The target is a DUF559 domain-containing protein from Bacteria.

Target sequence: MSALATRFLSLWKVAGGPELVAEHAFHPTRKWRFDFACKAARCAIELDGGAFLQFGGRHGRGMGMVKDCEKYRAAADLGWRIWRFTTKCITTEAVAMTAQSFRMAIKERKK

Starting binder: MTKKEAEKSIDLILELDPGISIEKLIDLMNNLISEMEELVKDKDTSEEDIIEYKKQIEDFKKYKAVLEARLKEEQ

Structure prediction before any mutation:
Amino acid sequence: MSALATRFLSLWKVAGGPELVAEHAFHPTRKWRFDFACKAARCAIELDGGAFLQFGGRHGRGMGMVKDCEKYRAAADLGWRIWRFTTKCITTEAVAMTAQSFRMAIKERKK
Amino acid sequence: MTKKEAEKSIDLILELDPGISIEKLIDLMNNLISEMEELVKDKDTSEEDIIEYKKQIEDFKKYKAVLEARLKEEQ
């Protein structure tokens, strides 16, 4: 498990985050996976730590954006809510707000 | 969760997020405890979930106690 994933999960635990499944396949035909998912909430976590290589500068970022766009559009069509974290935004406060959103989503879906 | 496990978890969080204040972590524990207490009172909460929420409240209180001790050491 990556250092980024370890940092996120450690904060998630203290923030009262519900259980997550790593590397969750969400699409019936495409090989897309969320880094973490809570199926009860239908909410997912994507850690943007540079796992996908970008060429230096703007044009490399553009290719990553195109591929991400297709994935996230499909996830939205399937009813998923996605929270993305960069290395710099994996903070206790950001993770705590997200964990709260996951807990609220679980409660809403049980009704 | 044991007191020692709560201490290890807090030490790790302070290492991983050195910009977070102990006071803000205490605020987080208070907010989580309050939220879980409301869920325990909610008529739609299952008995199984009530047991789990009460367990979580105990754990958050242990995190809070560790943090309060650490705050005294800083003063």

Everything said here about binding rests on scores computed from predicted structures, and neither the structures nor the outcomes have been measured in a laboratory.

Problem: The template, meaning the best design so far, is the starting binder. The first trial makes I20S in the loop after helix 1, with K24I, L28G and E35Q along helix 2. What happens to binding?

Solution: The variant is predicted to bind far more weakly, so the template stays. In the template, I20 packs against the target's T92, K24 pairs with the acid E93, L28 rests on A96, and E35 both touches and salt-bridges R103. The variant cannot be placed on the target with confidence, so its new contacts are unreadable. The set removes greasy bulk and charge together, which may leave too little to hold the helix; no single mutation can be blamed.

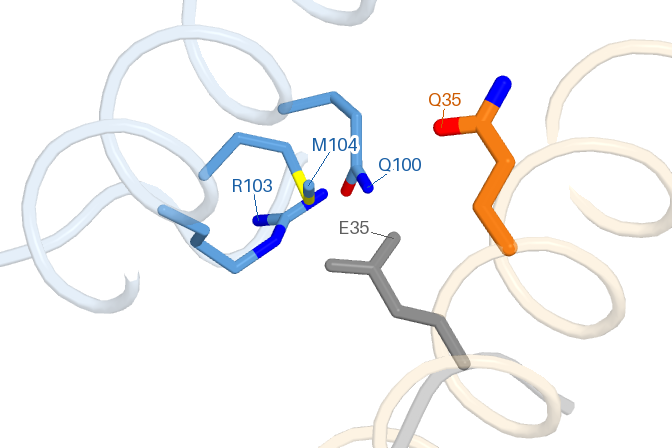
Close-up of E35Q, with the old side chain in gray, the new one in orange and the target's Q100, R103 and M104 in blue. Only one of the repeated predictions is pictured each time, with dashes for its possible hydrogen bonds; only those that persist from model to model count as bonds in the text.

Problem: Two acids of the template are replaced by greasy residues, E35F in helix 2 and D49I in helix 3. Can packing stand in for charge?

Solution: Binding is predicted to be weaker, and the template is kept. E35 loses its salt bridge to the target's R103, and F35 settles on M97 and Q100 instead. D49 gives up its salt bridge to K110, while I49 packs along I106, K107 and K110. The pose shifts: L28 gains T92 and L39 gains M104, but I13 loses S10 and L32 trades A15 for A96. Perhaps the greasy contacts do not repay two lost charge pairs on a basic surface.

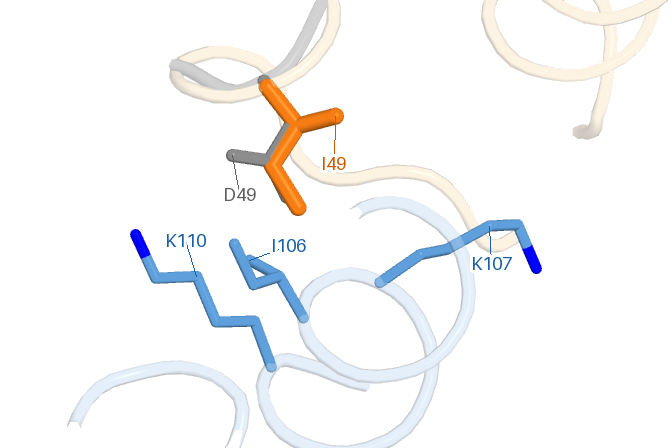
Close-up of D49I, the old binder laid onto the new pose, with the target's I106, K107 and K110.

Problem: Helix 2 takes two mutations, L32Y and E35D. One adds an aromatic ring, and the other shortens an acid. How does the pair fare?

Solution: It is predicted to bind far more weakly than the template, which remains in place. L32 sits on the target's A15, whereas Y32 leaves it for G16 and R103. D35 still salt-bridges R103 but no longer packs on it. F60 picks up V14, which does not rescue the design. Tyrosine's polar hydroxyl may suit this greasy spot poorly, though the two mutations are not separated.

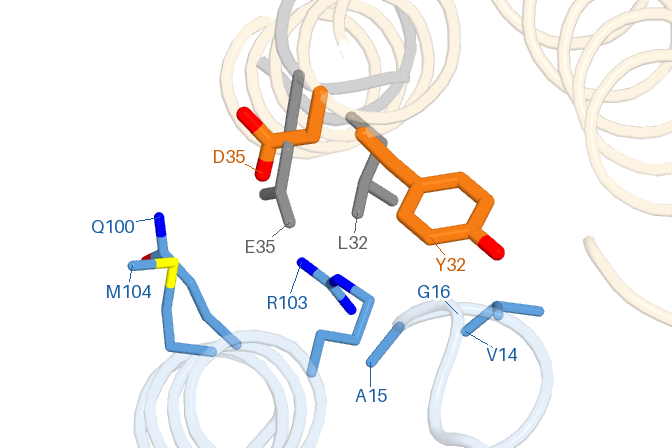
Close-up of L32Y and E35D, with the target's V14, A15, G16, Q100, R103 and M104.

Problem: I20N changes the loop after helix 1, and E58A changes helix 3. What does the pair do?

Solution: This trial is predicted to bind more tightly, and it becomes the new template. I20 packs on the target's T92; N20 hydrogen-bonds to it instead. Position 58 has no steady target contact before or after. Elsewhere, E35 gains packing on Q100, and D42 and D44 gain packing on K107. A polar amide plausibly suits the polar threonine better than isoleucine does, but the contribution of E58A is unknown.

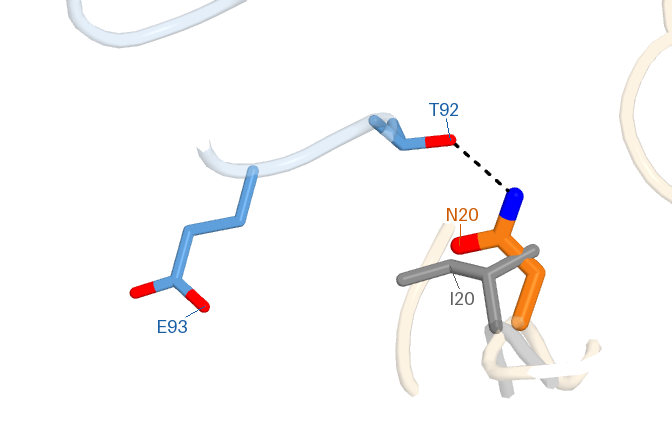
Close-up of I20N, with the target's T92 and E93.

Problem: The template, now carrying N20 and A58, receives D17Q and N20H in the loop, M36Q in helix 2 and Y53W in helix 3. Does it hold?

Solution: The prediction is far weaker binding, so the template is unchanged. The side chain of D17 hydrogen-bonds to both the backbone and the side chain of the target's T92; Q17 packs on L11 instead. H20 keeps the bond to T92 and adds packing. M36 and Y53 both pack on R103, and their replacements have no steady contact. The pose shifts, M29 gains V14, D42 loses K107, and D44 loses K107 and K111. Losing D17's hold on T92 is a likely part of the cost.

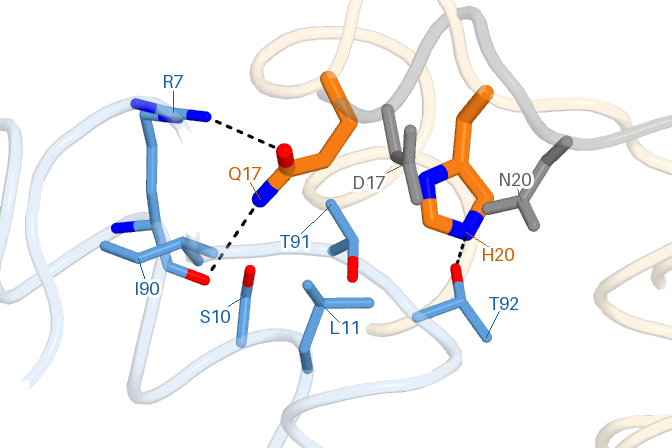
Close-up of D17Q and N20H, with the target's R7, S10, L11, I90, T91 and T92.

Problem: S9P goes into helix 1 and M36L into helix 2. Are these small swaps harmless?

Solution: They are predicted to bind more weakly together, and the template stays. Residue 9 only grazes the target's V14, as serine or as proline. M36 packs on R103, while L36 scarcely reaches it. L12 gains S10, but Y63 loses V14. Proline fits poorly within a helix and may disturb helix 1, although the contacts do not show this directly.

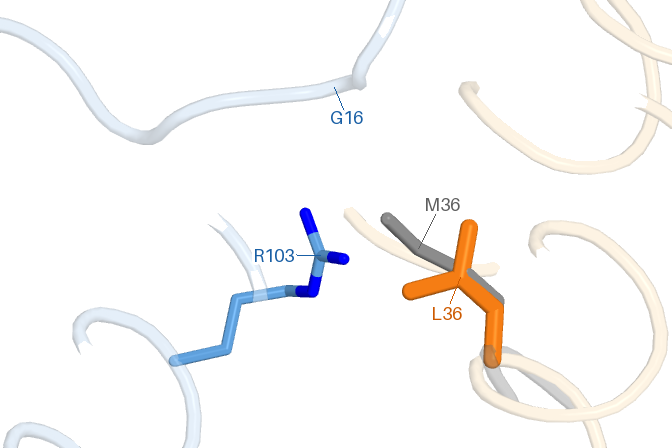
Close-up of M36L, with the target's G16 and R103.

Problem: Four mutations arrive together: I13L in helix 1, L32F and L39M in helix 2, and Q56M in helix 3. Where does this leave the design?

Solution: It is predicted to bind about as tightly as the template, which is not replaced. The binder adopts a different pose. I13 touches the target's S10, L11 and V14; L13 touches V14, A15 and T92. L32 packs on A15, but F32 lies on S10, K13 and V14. L39 gives up R103 and M104, with nothing steady for M39. Q56 packs on G16, and M56 moves to T6 and R7. With so much rearranged, the contacts cannot price any one mutation.

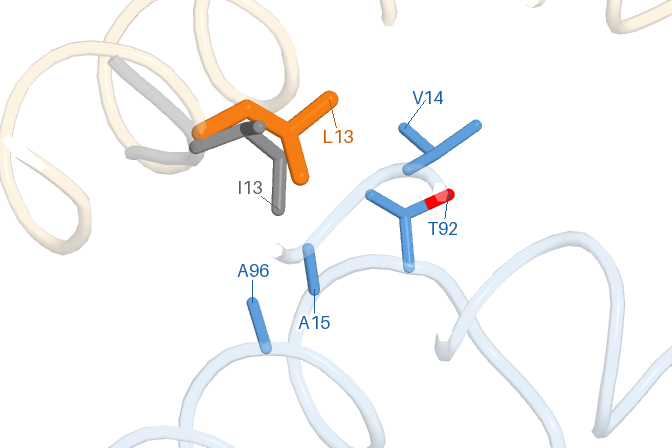
Close-up of I13L, the old binder laid onto the new pose, with the target's V14, A15, T92 and A96.

Problem: In the loop between helices 2 and 3, D42S removes an acid and S46F adds a ring. What is the net effect?

Solution: Weaker binding is predicted, and the template carries on. D42 packs on and salt-bridges the target's K107, which S42 hardly meets. F46 now packs on K110, where S46 makes only slight contact. Y53 also loses its packing on R103. Serine has no charge to answer K107, which may contribute, but the pair cannot be split.

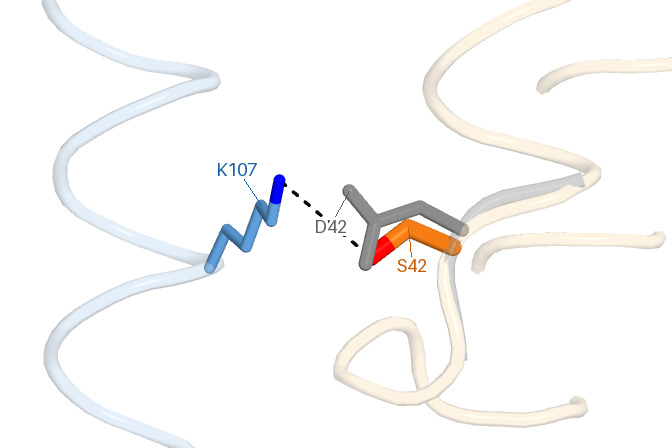
Close-up of D42S, with the target's K107.

Problem: M36A trims helix 2, and Y63I removes a ring from helix 3. Can the interface spare both?

Solution: Binding is predicted to be far weaker, and the template holds. M36 packs on the target's R103 and Y63 on V14. The variant's position on the target is too uncertain to say what replaces those contacts. Isoleucine cannot supply the broad aromatic face of Y63, one possible cause, but the trial does not isolate it.

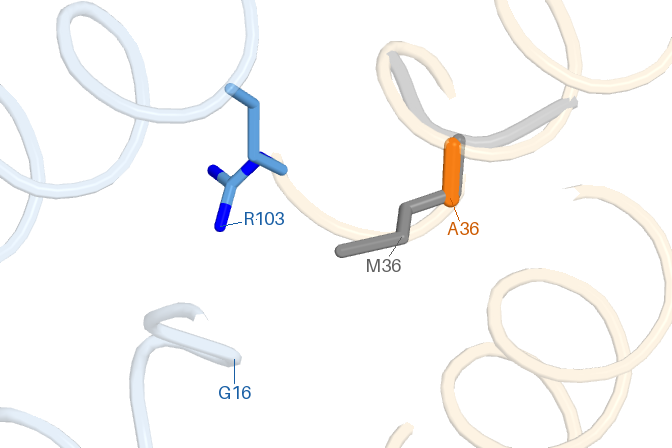
Close-up of M36A, the variant laid onto the earlier design's pose, with the target's G16 and R103.

Problem: I13M in helix 1 and M29I in helix 2 exchange greasy residues for greasy residues. Does the swap matter?

Solution: The pair is predicted to bind far more weakly, and the template stays put. I13 packs on the target's S10, L11 and V14; M13 keeps L11 and V14 but drops S10. M29 touches V14 only lightly, and I29 has no steady contact. L28 even gains T92. These modest changes do not explain so large a drop.

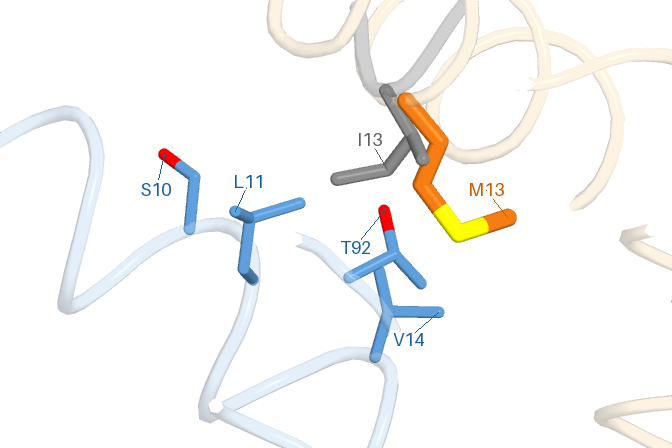
Close-up of I13M, with the target's S10, L11, V14 and T92.

Problem: L28I, E35N and M36A alter helix 2, while D42S alters the following loop. What comes of the four together?

Solution: The variant is predicted to bind more tightly and becomes the new template. L28 makes light contact with the target's T92 and A96, while I28 packs on T92 and E93. N35 keeps E35's packing on Q100 but not its salt bridge to R103. A36 loses R103, and S42 retains only a trace of K107. Meanwhile L25 gains T92, L39 gains K107, and L32 moves from A15 to A96; I13 loses S10. Improved greasy packing may outweigh the lost charge pairs, but the credit belongs to the set.

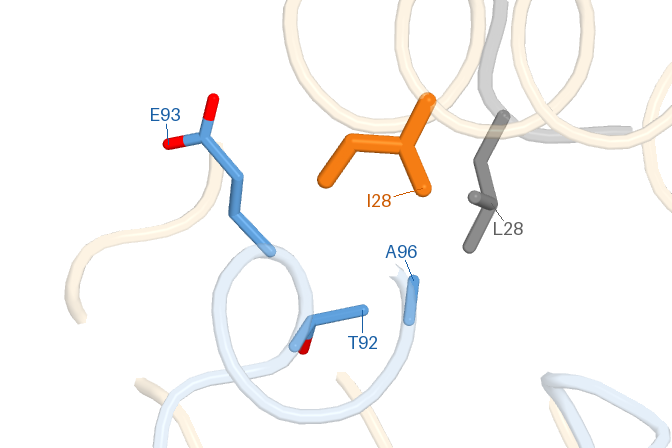
Close-up of L28I, with the target's T92, E93 and A96.

Problem: The template now also carries I28, N35, A36 and S42. N20Y changes its first loop and L32E its middle helix. How do they score?

Solution: Far weaker binding is predicted, leaving the template as it was. N20 hydrogen-bonds to the target's T92, and L32 packs on A96. The model gives no trustworthy placement for the variant. A charged glutamate is a poor match for the greasy A96, a plausible reason, though N20Y may also do harm.

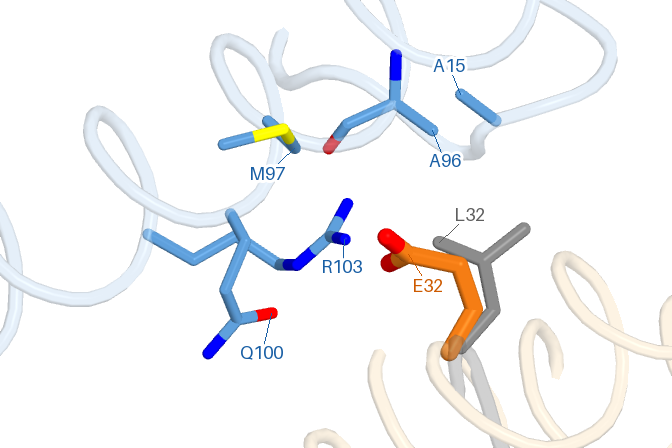
Close-up of L32E, the variant laid onto the earlier design's pose, with the target's A15, A96, M97, Q100 and R103.

Problem: L25I, L32V and L39V reshape helix 2, and Q56M changes helix 3. Are other greasy side chains good enough?

Solution: The set is predicted to bind far more weakly, so the template survives. L25 packs on the target's T92, L32 on A96, and L39 on R103, M104 and K107. Q56 packs on G16 and its side chain hydrogen-bonds to that residue's backbone. None of this can be followed into the variant, whose pose is unreliable. Valine is smaller than leucine, so the helix may fill its contacts less well.

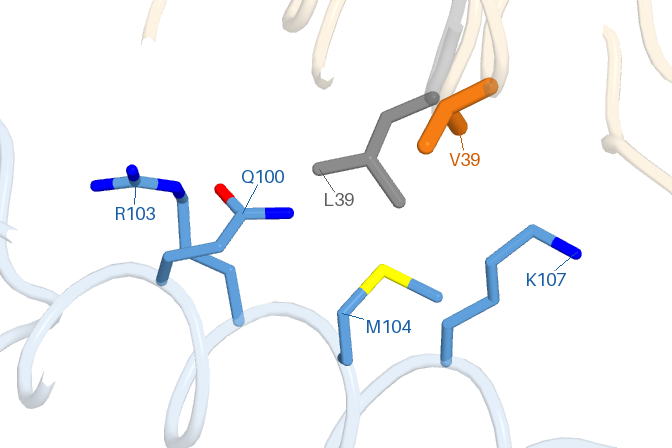
Close-up of L39V, with the target's Q100, R103, M104 and K107.

Problem: I13M in helix 1 meets L32I in helix 2. Do these similar-sized residues substitute well?

Solution: They are predicted to bind far more weakly, and the template is retained. M13 keeps the target's V14 and T92 but loses L11. I32 only brushes A96, on which L32 packs. S9 gains V14, and Y63 gains a hydrogen bond to V14's backbone. Against that, I28 loses T92, N35 loses Q100, and L39 loses R103. Isoleucine is as greasy as leucine but shaped differently, which may weaken the fit at A96.

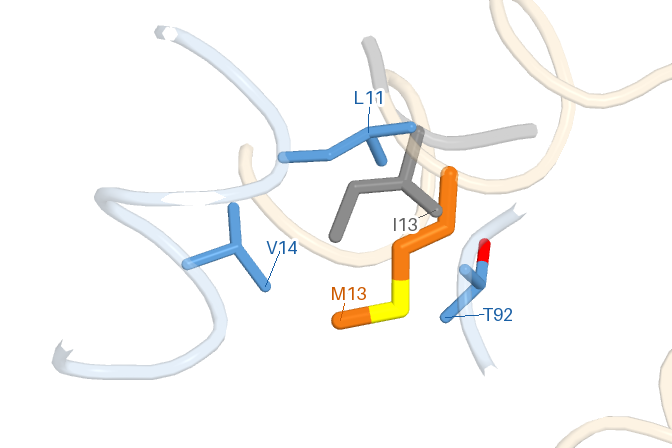
Close-up of I13M, with the target's L11, V14 and T92.

Problem: L12I adjusts helix 1, and L25F puts a ring near the start of helix 2. Does extra bulk change the result?

Solution: Binding is predicted to be about the same, so the template does not change. Residue 12 meets the target's S10 only marginally in either form. F25 keeps L25's packing on T92 and adds V14. I13 gains S10, N20 gains packing on T92, and K24 gains a salt bridge with E93. The contacts do not show why these additions bring no predicted benefit.

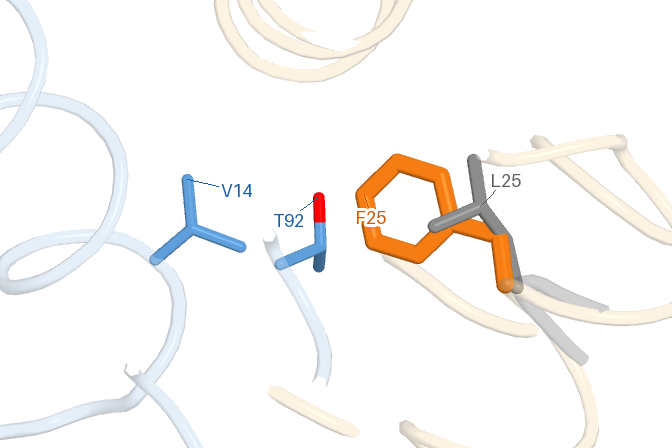
Close-up of L25F, with the target's V14 and T92.

Problem: L12R, L39Y, Y53Q and Y63K span all three helices. Can the interface absorb them?

Solution: The variant is predicted to bind far more weakly, and the template is kept. L12 lies at the margin near the target's S10, L39 packs on R103, M104 and K107, Y53 on R103, and Y63 on V14. The model does not settle on a dependable pose for the replacements. A charged lysine in place of Y63's ring seems ill suited to the greasy V14, but it is one change of four.

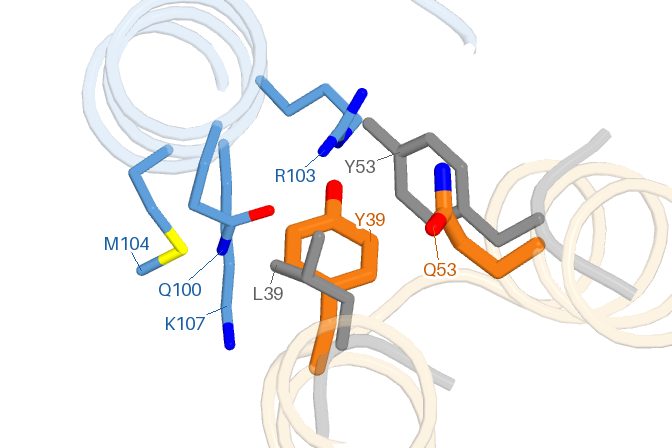
Close-up of L39Y and Y53Q, with the target's Q100, R103, M104 and K107.

Problem: L25I changes helix 2, and Y53A cuts a helix 3 side chain to a stub. What follows?

Solution: Weaker binding is predicted, and the template stands. I25 only skims the target's T92, and A53 loses Y53's packing on R103. K24 gains E93, M29 gains V14 and L32 gains A15. Yet N20 loses its hydrogen bond to T92, L39 loses R103 and D44 loses K107. Alanine is probably too small to replace tyrosine beside R103, though L25I may share the cost.

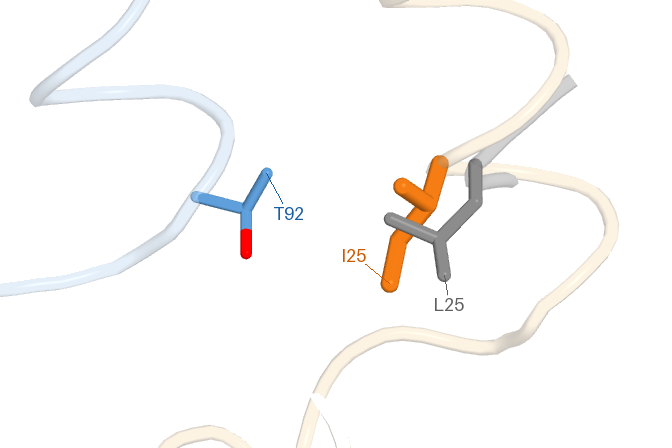
Close-up of L25I, with the target's T92.

Problem: S46N lies in the second loop, and E48D at the start of helix 3. Do these mild changes register?

Solution: The prediction is essentially unchanged binding, so the template is not replaced. N46 packs on the target's K110, which S46 only grazes. D48 loses the slight contact E48 has with the same lysine. One small gain and one small loss at the margin may simply cancel.

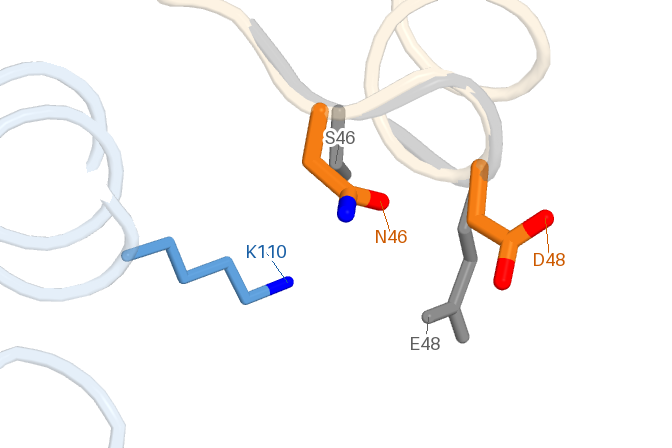
Close-up of S46N and E48D, with the target's K110.

Problem: D17Y, I28Y, D49Q and Y63W touch the first loop, helix 2 and helix 3. How does the design respond?

Solution: It is predicted to bind far more weakly, and the template is unchanged. D17 packs on the target's T91 and hydrogen-bonds to T92 through both backbone and side chain. I28 packs on T92 and E93, D49 salt-bridges K110, and Y63 packs on V14. The variant has no reliable pose to compare. Losing the negative charge opposite K110 may hurt, but four mutations are mixed here.

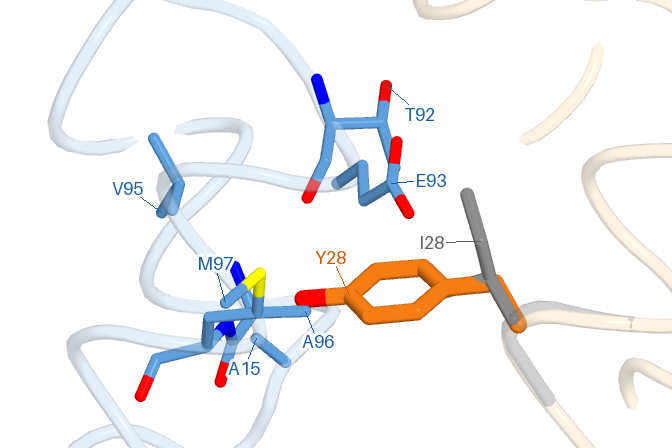
Close-up of I28Y, the variant laid onto the earlier design's pose, with the target's A15, T92, E93, V95, A96 and M97.

Problem: Which design is the overall best, and how does it compare with the start?

Solution: It is the template carrying I20N, L28I, E35N, M36A, D42S and E58A, and it is predicted to bind far more tightly than the starting binder.

Final binder: MTKKEAEKSIDLILELDPGNSIEKLIDIMNNLISNAEELVKSKDTSEEDIIEYKKQIADFKKYKAVLEARLKEEQ

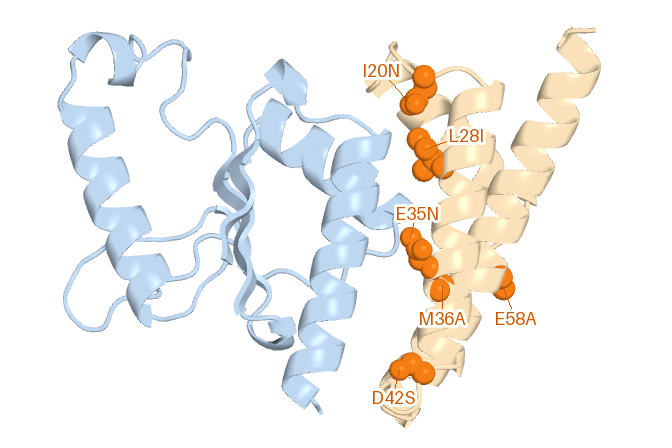
The whole final complex, target in pale blue and binder in pale orange, with the side chains that differ from the start shown as orange spheres.

Problem: What does this target want from a binder?

Solution: Around the target's T92, the predictions favor D17, whose side chain bonds to it, and N20, a polar partner. Every trial that replaces D17 scores far worse, always in company. Along helix 2, they favor greasy side chains: L25 and I28 by T92, L32 on A96, and L39 by R103, M104 and K107. Phenylalanine is tolerated at 25, and at 32 only in a different pose; tyrosine, glutamate, valine and isoleucine at 32 all appear in far weaker sets. In helix 1, I13 serves V14 and its neighbors, and both sets with methionine there fall far behind.

On helix 3, Y53 beside R103 and Y63 beside V14 are best left as tyrosines, since every set that changes either is predicted to be weaker. An acid at 49 suits the basic K110, and neither isoleucine nor glutamine appears in a successful set. Charge is not needed everywhere: the best design lacks the acids at 35 and 42. Avoid stripping several contacts at once, placing charge against the greasy A96 or V14, or assuming one greasy residue equals another. Because most mutations come in groups, these remain leanings, not proven rules.